# Side-chain substitutions in a minibinder against UMP-CMP kinase

The target was UMP-CMP kinase from flowering plants (Mesangiospermae).

Target sequence: MDLHKEGDTGSAKQKKVKIVFVIGGPGSGKGTQCKRIAQQFGYTHLSVGEILRQETSSGSETGHMVQKIMKEGKLVPSDVTVRLLQQAMQGIDNDKFLIDGFPRDEENVKAFEDLTKMEPEFVLYLDCPQDEMEKRLLSRNEGREDDNIETIRKRLKVFVESTLPTIEYYESKGKIRKVDAGKSIDEVFESIKVIFSPGKDNKMPPSKHKCKCLIL

Starting binder sequence: QDNIEEIVERIFHFMDYLNDDDEEDEELYNLLIELISLLEKGASEEKLEKAMRKIAKKLKKSKDIEVLFLAYIANFEEFASNFEYFIKQQ

Folding the sequences together gives this model.
């Protein structure tokens, strides 16, 4: 029924959005914290894992293509993941997005910046000590703790090796906001609230090139 | 014939898309850790089959997870065929 373009909204298609990436390993509590952040600060939470799972099973042309690529023994291309993220953000009437499960490596970072021409406002890094992640993962795996510890350690090593270059990249740009995720869920969220509080950015010196603590 | 090290790596990539804080994903996560441990130890076919059947039961409850998992292991024909068989039997 709309015979005209969507009115005088040329500037609206250039709507500025705020993007926060959340990085945390297995056992870091990332999912729980993302849910709390979204609820308290009005972010739309986008889980790349859920987006990909839904797309691959949807019967869409993209879902079929992704399944075919993976059946050939290949990983999901970064440009496909970035396009799915863009589509999700464009389809949602909010200008604040909390993204978890992305980026996972340097290829993801490059594709995101090249295709979207955007950078995150900051990257929330849930830094959980490895021994604590091991304890949390072992406690879920009743009855086989000593047999599974080597597998859990391999899993954590894979996460660290794929993620570390991404953390270093954003740290060099002053974008990392690190939180000690070895504490209780509630204690971790108290630290997160300080980072997401509206007045913090206005009162901090804006220099991202300084190695300054963000906590007040 | 299927390379266990490559299968394990592929399963680890799949696990990146699970939310281990979520109750349903957490159970699948734990079952996959057990399967990987059994594969790497060269466990008996009986133990491997038992572990795979538990995973298949969980996969059948969620179509989107089932589709993604099977796509991730599809390159390993025998391994994937075993899961497809066990899922059908659930």

None of these binders was made or assayed, and every structure and binding effect is a computed prediction.

1. The starting binder served as the first template, and with p.Glu34Thr + p.Glu40Tyr it came out ahead in the prediction. Both positions lay in the binder's second helix. Thr34 gave up the glutamate's salt bridge to target Arg144 for a hydrogen bond to target Asn148, while Tyr40 replaced a salt bridge to target Lys154 with packing against that lysine. Between them, binder Ser37 gained hydrogen bonds to target Asn148 and Thr151. Short polar groups and a ring against the lysine's hydrocarbon chain may have fitted this target helix more closely than flexible glutamates. The pair was carried forward in the new template.

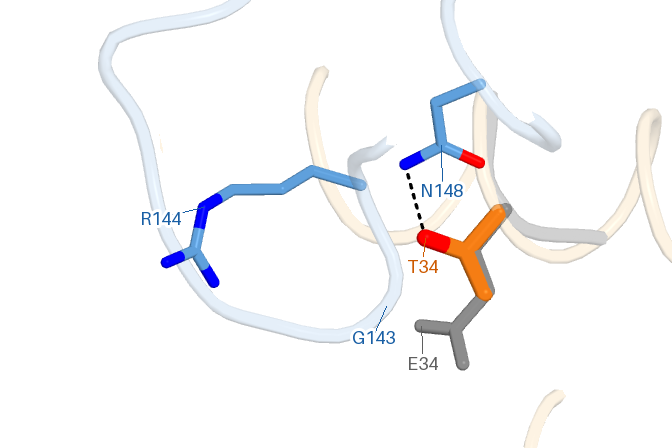
The p.Glu34Thr substitution, with the old side chain in gray, the new one in orange, and target Gly143, Arg144 and Asn148 in blue. Here and below, any dashes link polar atoms that lie close in one sampled model; the text counts only contacts that most of the models share.

2. With p.Asp16Gln + p.Lys63Met, predicted binding was much weaker than the template's. Asp16, in the binder's first helix, had formed salt bridges with target Arg104 and Arg155. Glutamine still hydrogen-bonded to Arg104 but offered neither arginine a negative charge. Binder position 63, in the fourth helix, only grazed target Ser57 as either lysine or methionine, so the lost charge at position 16 was the likelier cause.

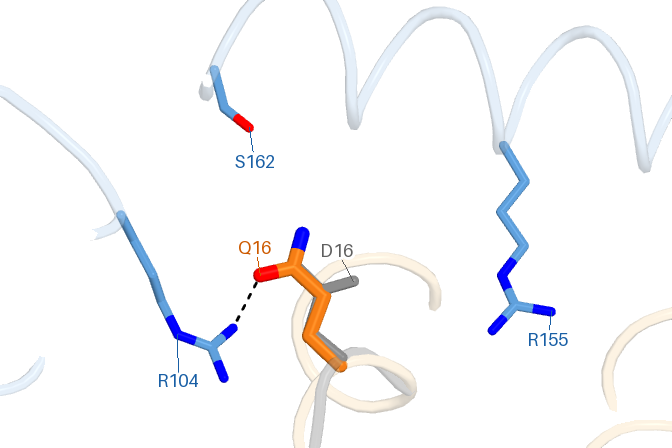
The p.Asp16Gln substitution beside target Arg104, Arg155 and Ser162.

3. The variant p.Leu18Trp + p.Tyr29Phe ranked far worse. In the loop after the binder's first helix, Trp18 lay against target Arg53, which leucine had scarcely reached. In the second helix, however, Phe29 lost the tyrosine's packing with target Leu137 and Arg155. The binder shifted on the target, and its Asp16 lost the salt bridge to Arg155. Either the added bulk or the missing hydroxyl could have prompted the move.

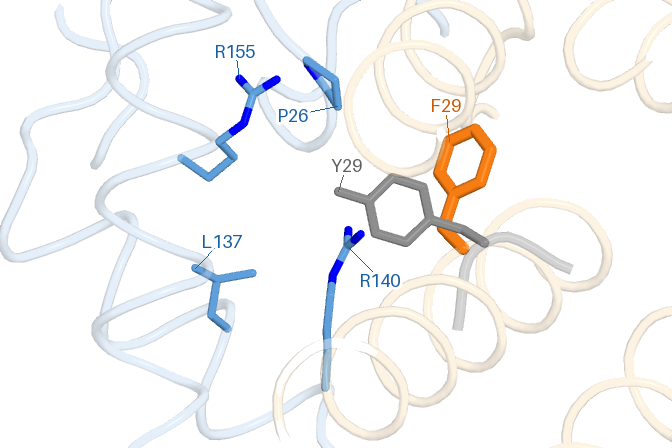
The p.Tyr29Phe substitution with target Pro26, Leu137, Arg140 and Arg155.

4. Together, p.Met15Lys + p.Lys41Thr were predicted to destabilize the complex severely. In the template, Met15 of the first helix had rested against target Arg155, and Lys41 of the second helix had formed a salt bridge with target Asp147. The variant could not be placed reliably on the target, so its contacts were unknown. Putting a positive charge beside an arginine and removing one from beside an aspartate were both plausible costs.

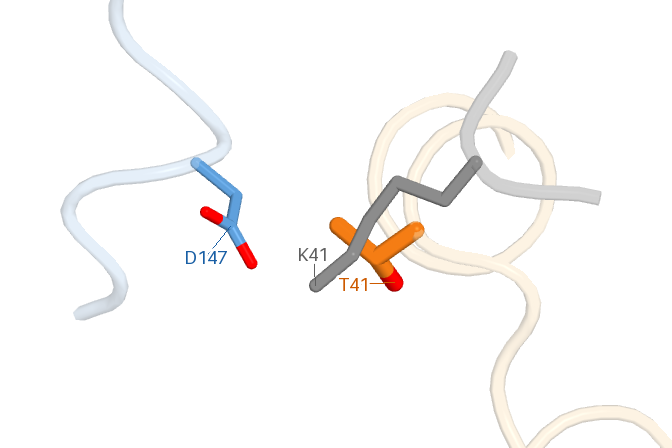
The p.Lys41Thr substitution and target Asp147.

5. The design carrying p.Tyr17Trp + p.Ser37Arg was expected to be a much weaker binder. Trp17, in the first helix, kept the tyrosine's packing with target Gly49, Leu52 and Arg104 and also reached Val48, but its backbone no longer hydrogen-bonded to target Arg53. Binder Arg37 retained the serine's bonds to target Asp147 and Asn148 and lost the one to Thr151. Both side chains had grown, and their extra packing may have come at the price of well-placed hydrogen bonds.

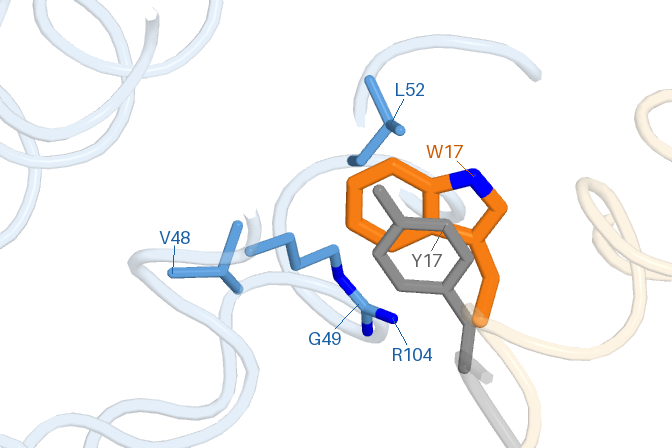
The p.Tyr17Trp substitution among target Val48, Gly49, Leu52 and Arg104.

6. The combination p.Asp16Pro + p.Asn30His came out behind in the prediction. Binder Pro16 touched target Arg104 and Arg155 but formed no salt bridges, and the backbone hydrogen bond to Arg104 disappeared. His30, in the binder's second helix, stayed against target Arg140 and added a hydrogen bond to Asn141. Any benefit there was probably outweighed by the loss of the aspartate, and proline may also have strained the first helix.

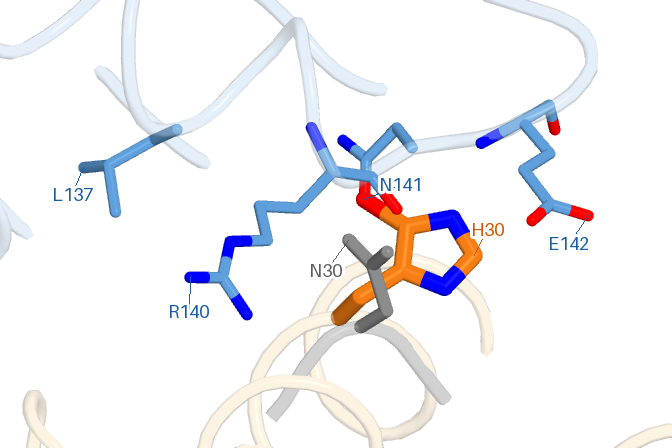
The p.Asn30His substitution near target Leu137, Arg140, Asn141 and Glu142.

7. Introducing p.Leu18Val + p.Glu26Leu left predicted binding essentially unchanged. Binder position 18 lost only a marginal contact with target Arg53, and Leu26, in the second helix, lay against target Arg140 as the glutamate had. Elsewhere, binder Asp20 gained hydrogen bonds to target Gly27 and Arg140, while binder Tyr17 and Asp21 lost their polar links to target Arg53 and Lys35, respectively. These changes apparently balanced, and the template was kept.

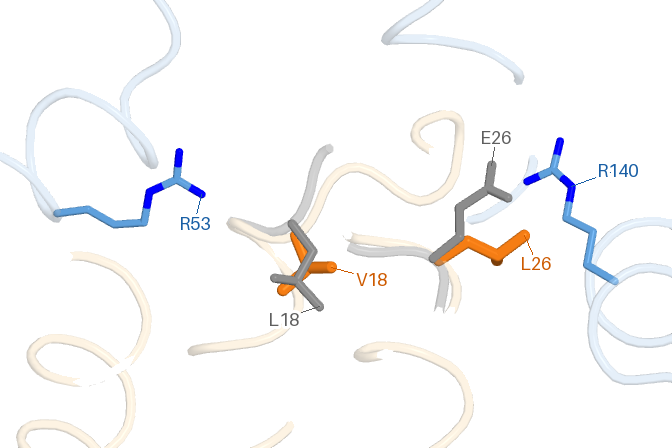
The p.Leu18Val + p.Glu26Leu substitutions with target Arg53 and Arg140.

8. Predicted binding was weaker for p.Phe12Lys + p.Asn30Leu. Phe12, in the binder's first helix, had covered a patch formed by target Thr151, Lys154, Arg155 and Val158. Lysine made no lasting contact there, perhaps because the patch was already positively charged. Binder Leu30 left target Arg140 for Thr151, Ile152 and Arg155 as the whole binder changed position, and binder Asp16 lost its salt bridge to Arg155. Either substitution could have driven the rearrangement.

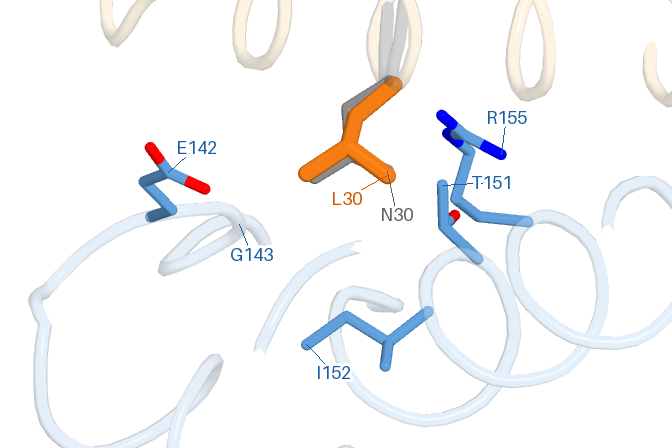
The p.Asn30Leu substitution, with the old binder superimposed on the new pose, near target Thr151, Ile152 and Arg155.

9. The pair p.Phe12Tyr + p.Tyr40Gln ranked worse than the template. Of the target patch that phenylalanine had covered, Tyr12 retained only Arg155, and Gln40 merely brushed target Thr151 and Lys154. The binder thus lost aromatic packing along the same target helix at both positions, which probably explained the decline. Even an added hydroxyl seemed hard to accommodate at position 12.

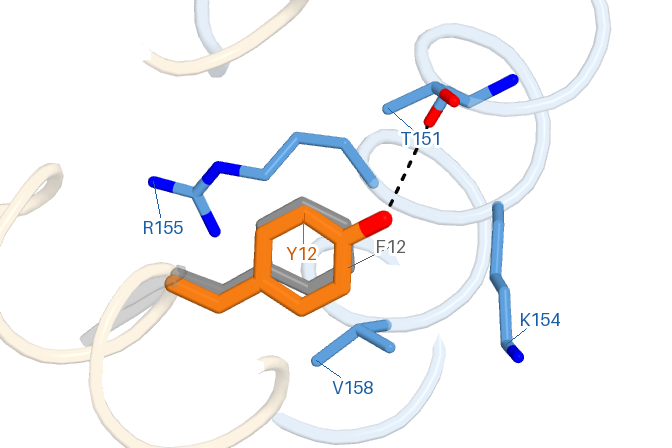
The p.Phe12Tyr substitution beside target Thr151, Lys154, Arg155 and Val158.

10. A variant with p.Asp16Gln + p.Tyr40Asp was expected to be a weaker binder. Gln16 again lacked the salt bridges to target Arg104 and Arg155. Asp40 exchanged the ring's packing for a salt bridge to target Lys154, and binder Ser37 lost its hydrogen bonds to target Asn148 and Thr151. The new ion pair apparently could not cover these losses. The contacts did not explain why the penalty was smaller than in variant 2.

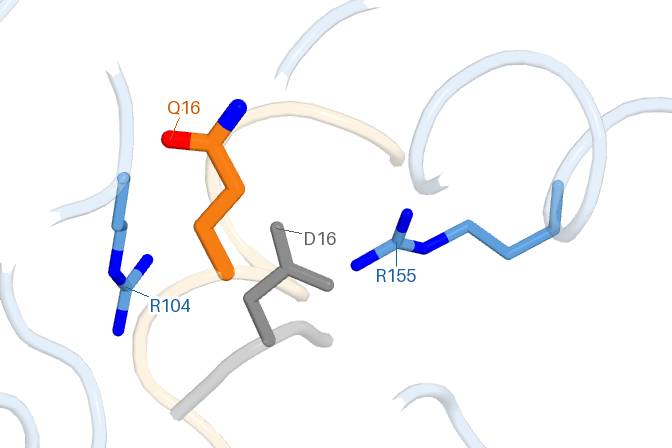
The p.Asp16Gln substitution with target Arg104 and Arg155.

11. The substitutions p.Phe12Leu + p.Asp20Pro were predicted to destabilize the complex. Like tyrosine, leucine at binder position 12 packed only against target Arg155, suggesting that this site needed the shape of phenylalanine as well as its hydrophobicity. In the binder's loop, Asp20 had hydrogen-bonded to the backbone of target Lys30 and Gly31, which a proline side chain could not do. Both losses may have contributed.

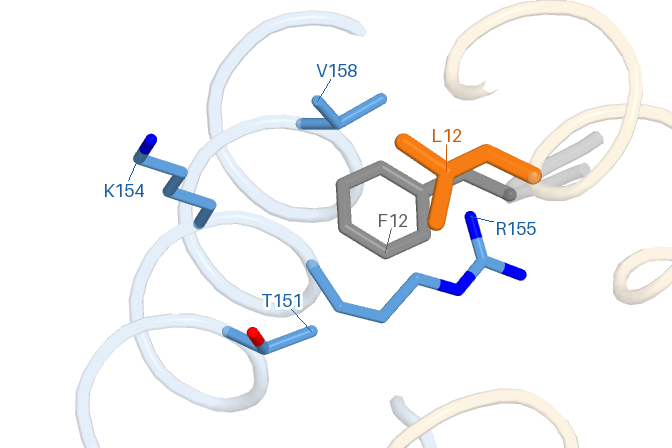
The p.Phe12Leu substitution near target Thr151, Lys154, Arg155 and Val158.

12. With p.Tyr17Val + p.Asn30Asp, predicted binding was stronger. Binder Val17 gave up contact with target Leu52 and Arg104 but kept both the packing against Gly49 and the backbone hydrogen bond to Arg53. Binder Asp30 added a salt bridge to target Arg140 and a hydrogen bond to Asn141. A smaller residue at position 17 may have seated more easily, and an acid at position 30 complemented the arginine, but this variant alone could not separate the effects. It became the template.

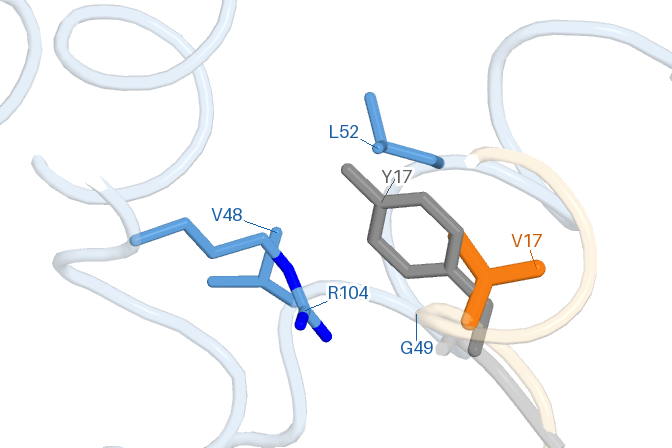
The p.Tyr17Val substitution among target Val48, Gly49, Leu52 and Arg104.

13. The variant p.Asp20Glu + p.Leu68Phe ranked about level with the new template. The longer Glu20 hydrogen-bonded to the target backbone at Gly27 instead of Lys30 and Gly31, and neighboring binder Asp21 lost its salt bridge to target Lys35. Phe68, in the fourth helix, extended the leucine's packing with target Arg53 and Thr56 to Leu52 and Met70. The broader contact brought no net gain, possibly because the loop changes offset it, and neither substitution was retained.

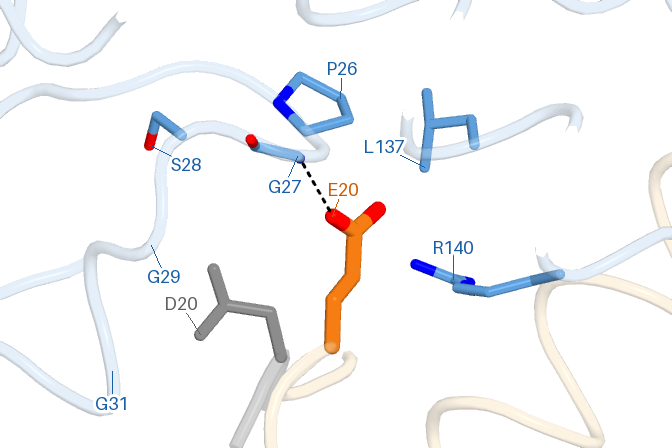
The p.Asp20Glu substitution with target Pro26 to Gly29, Gly31, Leu137 and Arg140.

14. The pair p.Asp30Asn + p.Lys60Val made little difference to the prediction. Restoring asparagine at binder position 30 removed the salt bridge to target Arg140 but preserved the packing there and the hydrogen bond to Asn141. Position 60, in the binder's third helix, had no persistent contact with the target in either form. Unless Val60 compensated indirectly, the salt bridge was dispensable, which pointed to Val17 as the likelier source of the gain in variant 12. The template kept Asp30 and Lys60.

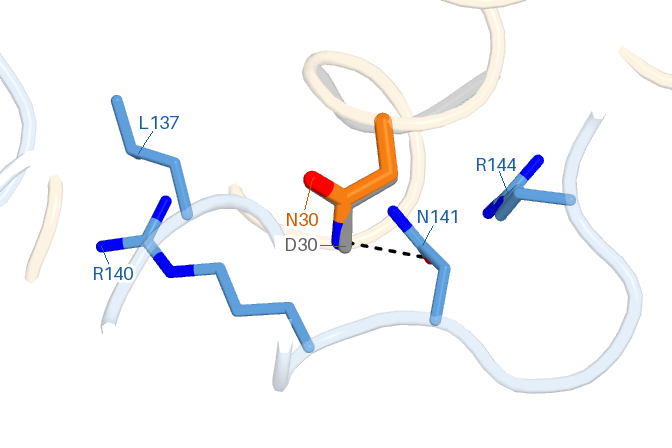
The p.Asp30Asn substitution beside target Leu137, Arg140, Asn141 and Arg144.

15. Together, p.Leu68Thr + p.Asn75His were predicted to stabilize the complex. Binder Thr68 lost the leucine's contact with target Thr56 but stayed against Arg53 and hydrogen-bonded to its backbone. In the loop after the fourth helix, Asn75 had simply rested against target Gly73, whereas His75 also touched Glu72 and hydrogen-bonded to the backbone of Lys71 and Gly73. Binder Arg10 gained a bond to the backbone of target Met70, although this had also appeared in variant 13 without net benefit. The new hydrogen bonds from positions 68 and 75 were therefore the more plausible explanation, and both substitutions were kept.

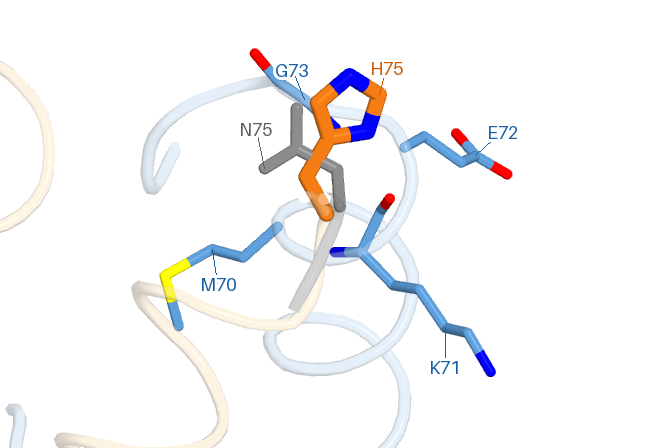
The p.Asn75His substitution with target Met70, Lys71, Glu72 and Gly73.

Variant 15 was the best design overall. It carried p.Tyr17Val + p.Asn30Asp + p.Glu34Thr + p.Glu40Tyr + p.Leu68Thr + p.Asn75His and ranked far better than the starting binder, with a confidently predicted interface.

Final binder sequence: QDNIEEIVERIFHFMDVLNDDDEEDEELYDLLITLISLLYKGASEEKLEKAMRKIAKKLKKSKDIEVTFLAYIAHFEEFASNFEYFIKQQ

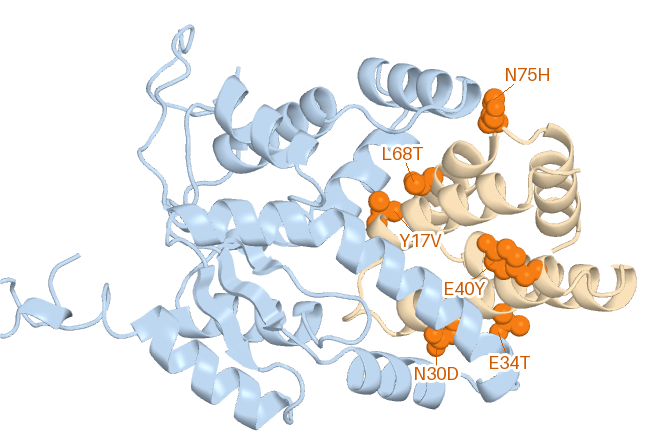
The whole final complex, with the target in pale blue, the binder in pale orange, and the side chains that differ from the start as orange spheres.

In the binder's first helix, the predictions favored phenylalanine at position 12 against target Lys154, Arg155 and Val158, aspartate at 16 paired with target Arg104 and Arg155, and a compact residue such as valine at 17 against target Gly49. In the following loop, they favored an acid at 20 that could hydrogen-bond to the target backbone near Gly31.

Along the second helix, the preferred designs had small hydroxyl-bearing residues at 34 and 37 facing target Asn148 and Thr151, tyrosines at 29 and 40 meeting target Arg155 and Lys154, and lysine at 41 opposite target Asp147. Aspartate and asparagine appeared to serve about equally at position 30. In the fourth helix and the loop beyond it, threonine at 68 and histidine at 75 were favored together as hydrogen-bond partners for the target backbone.

The predictions went against every variant that replaced binder Phe12 or Asp16. They also disfavored designs with tryptophan at 17 or 18, arginine at 37, or lysine at 12 or 15 near target Arg155. Because each substitution was tried with a partner, these assignments to single positions remained inferences. Overall, the predictions favored matching the target's arginines with an acid at 16, keeping aromatic packing beside target Lys154, and adding hydrogen bonds rather than bulk alone.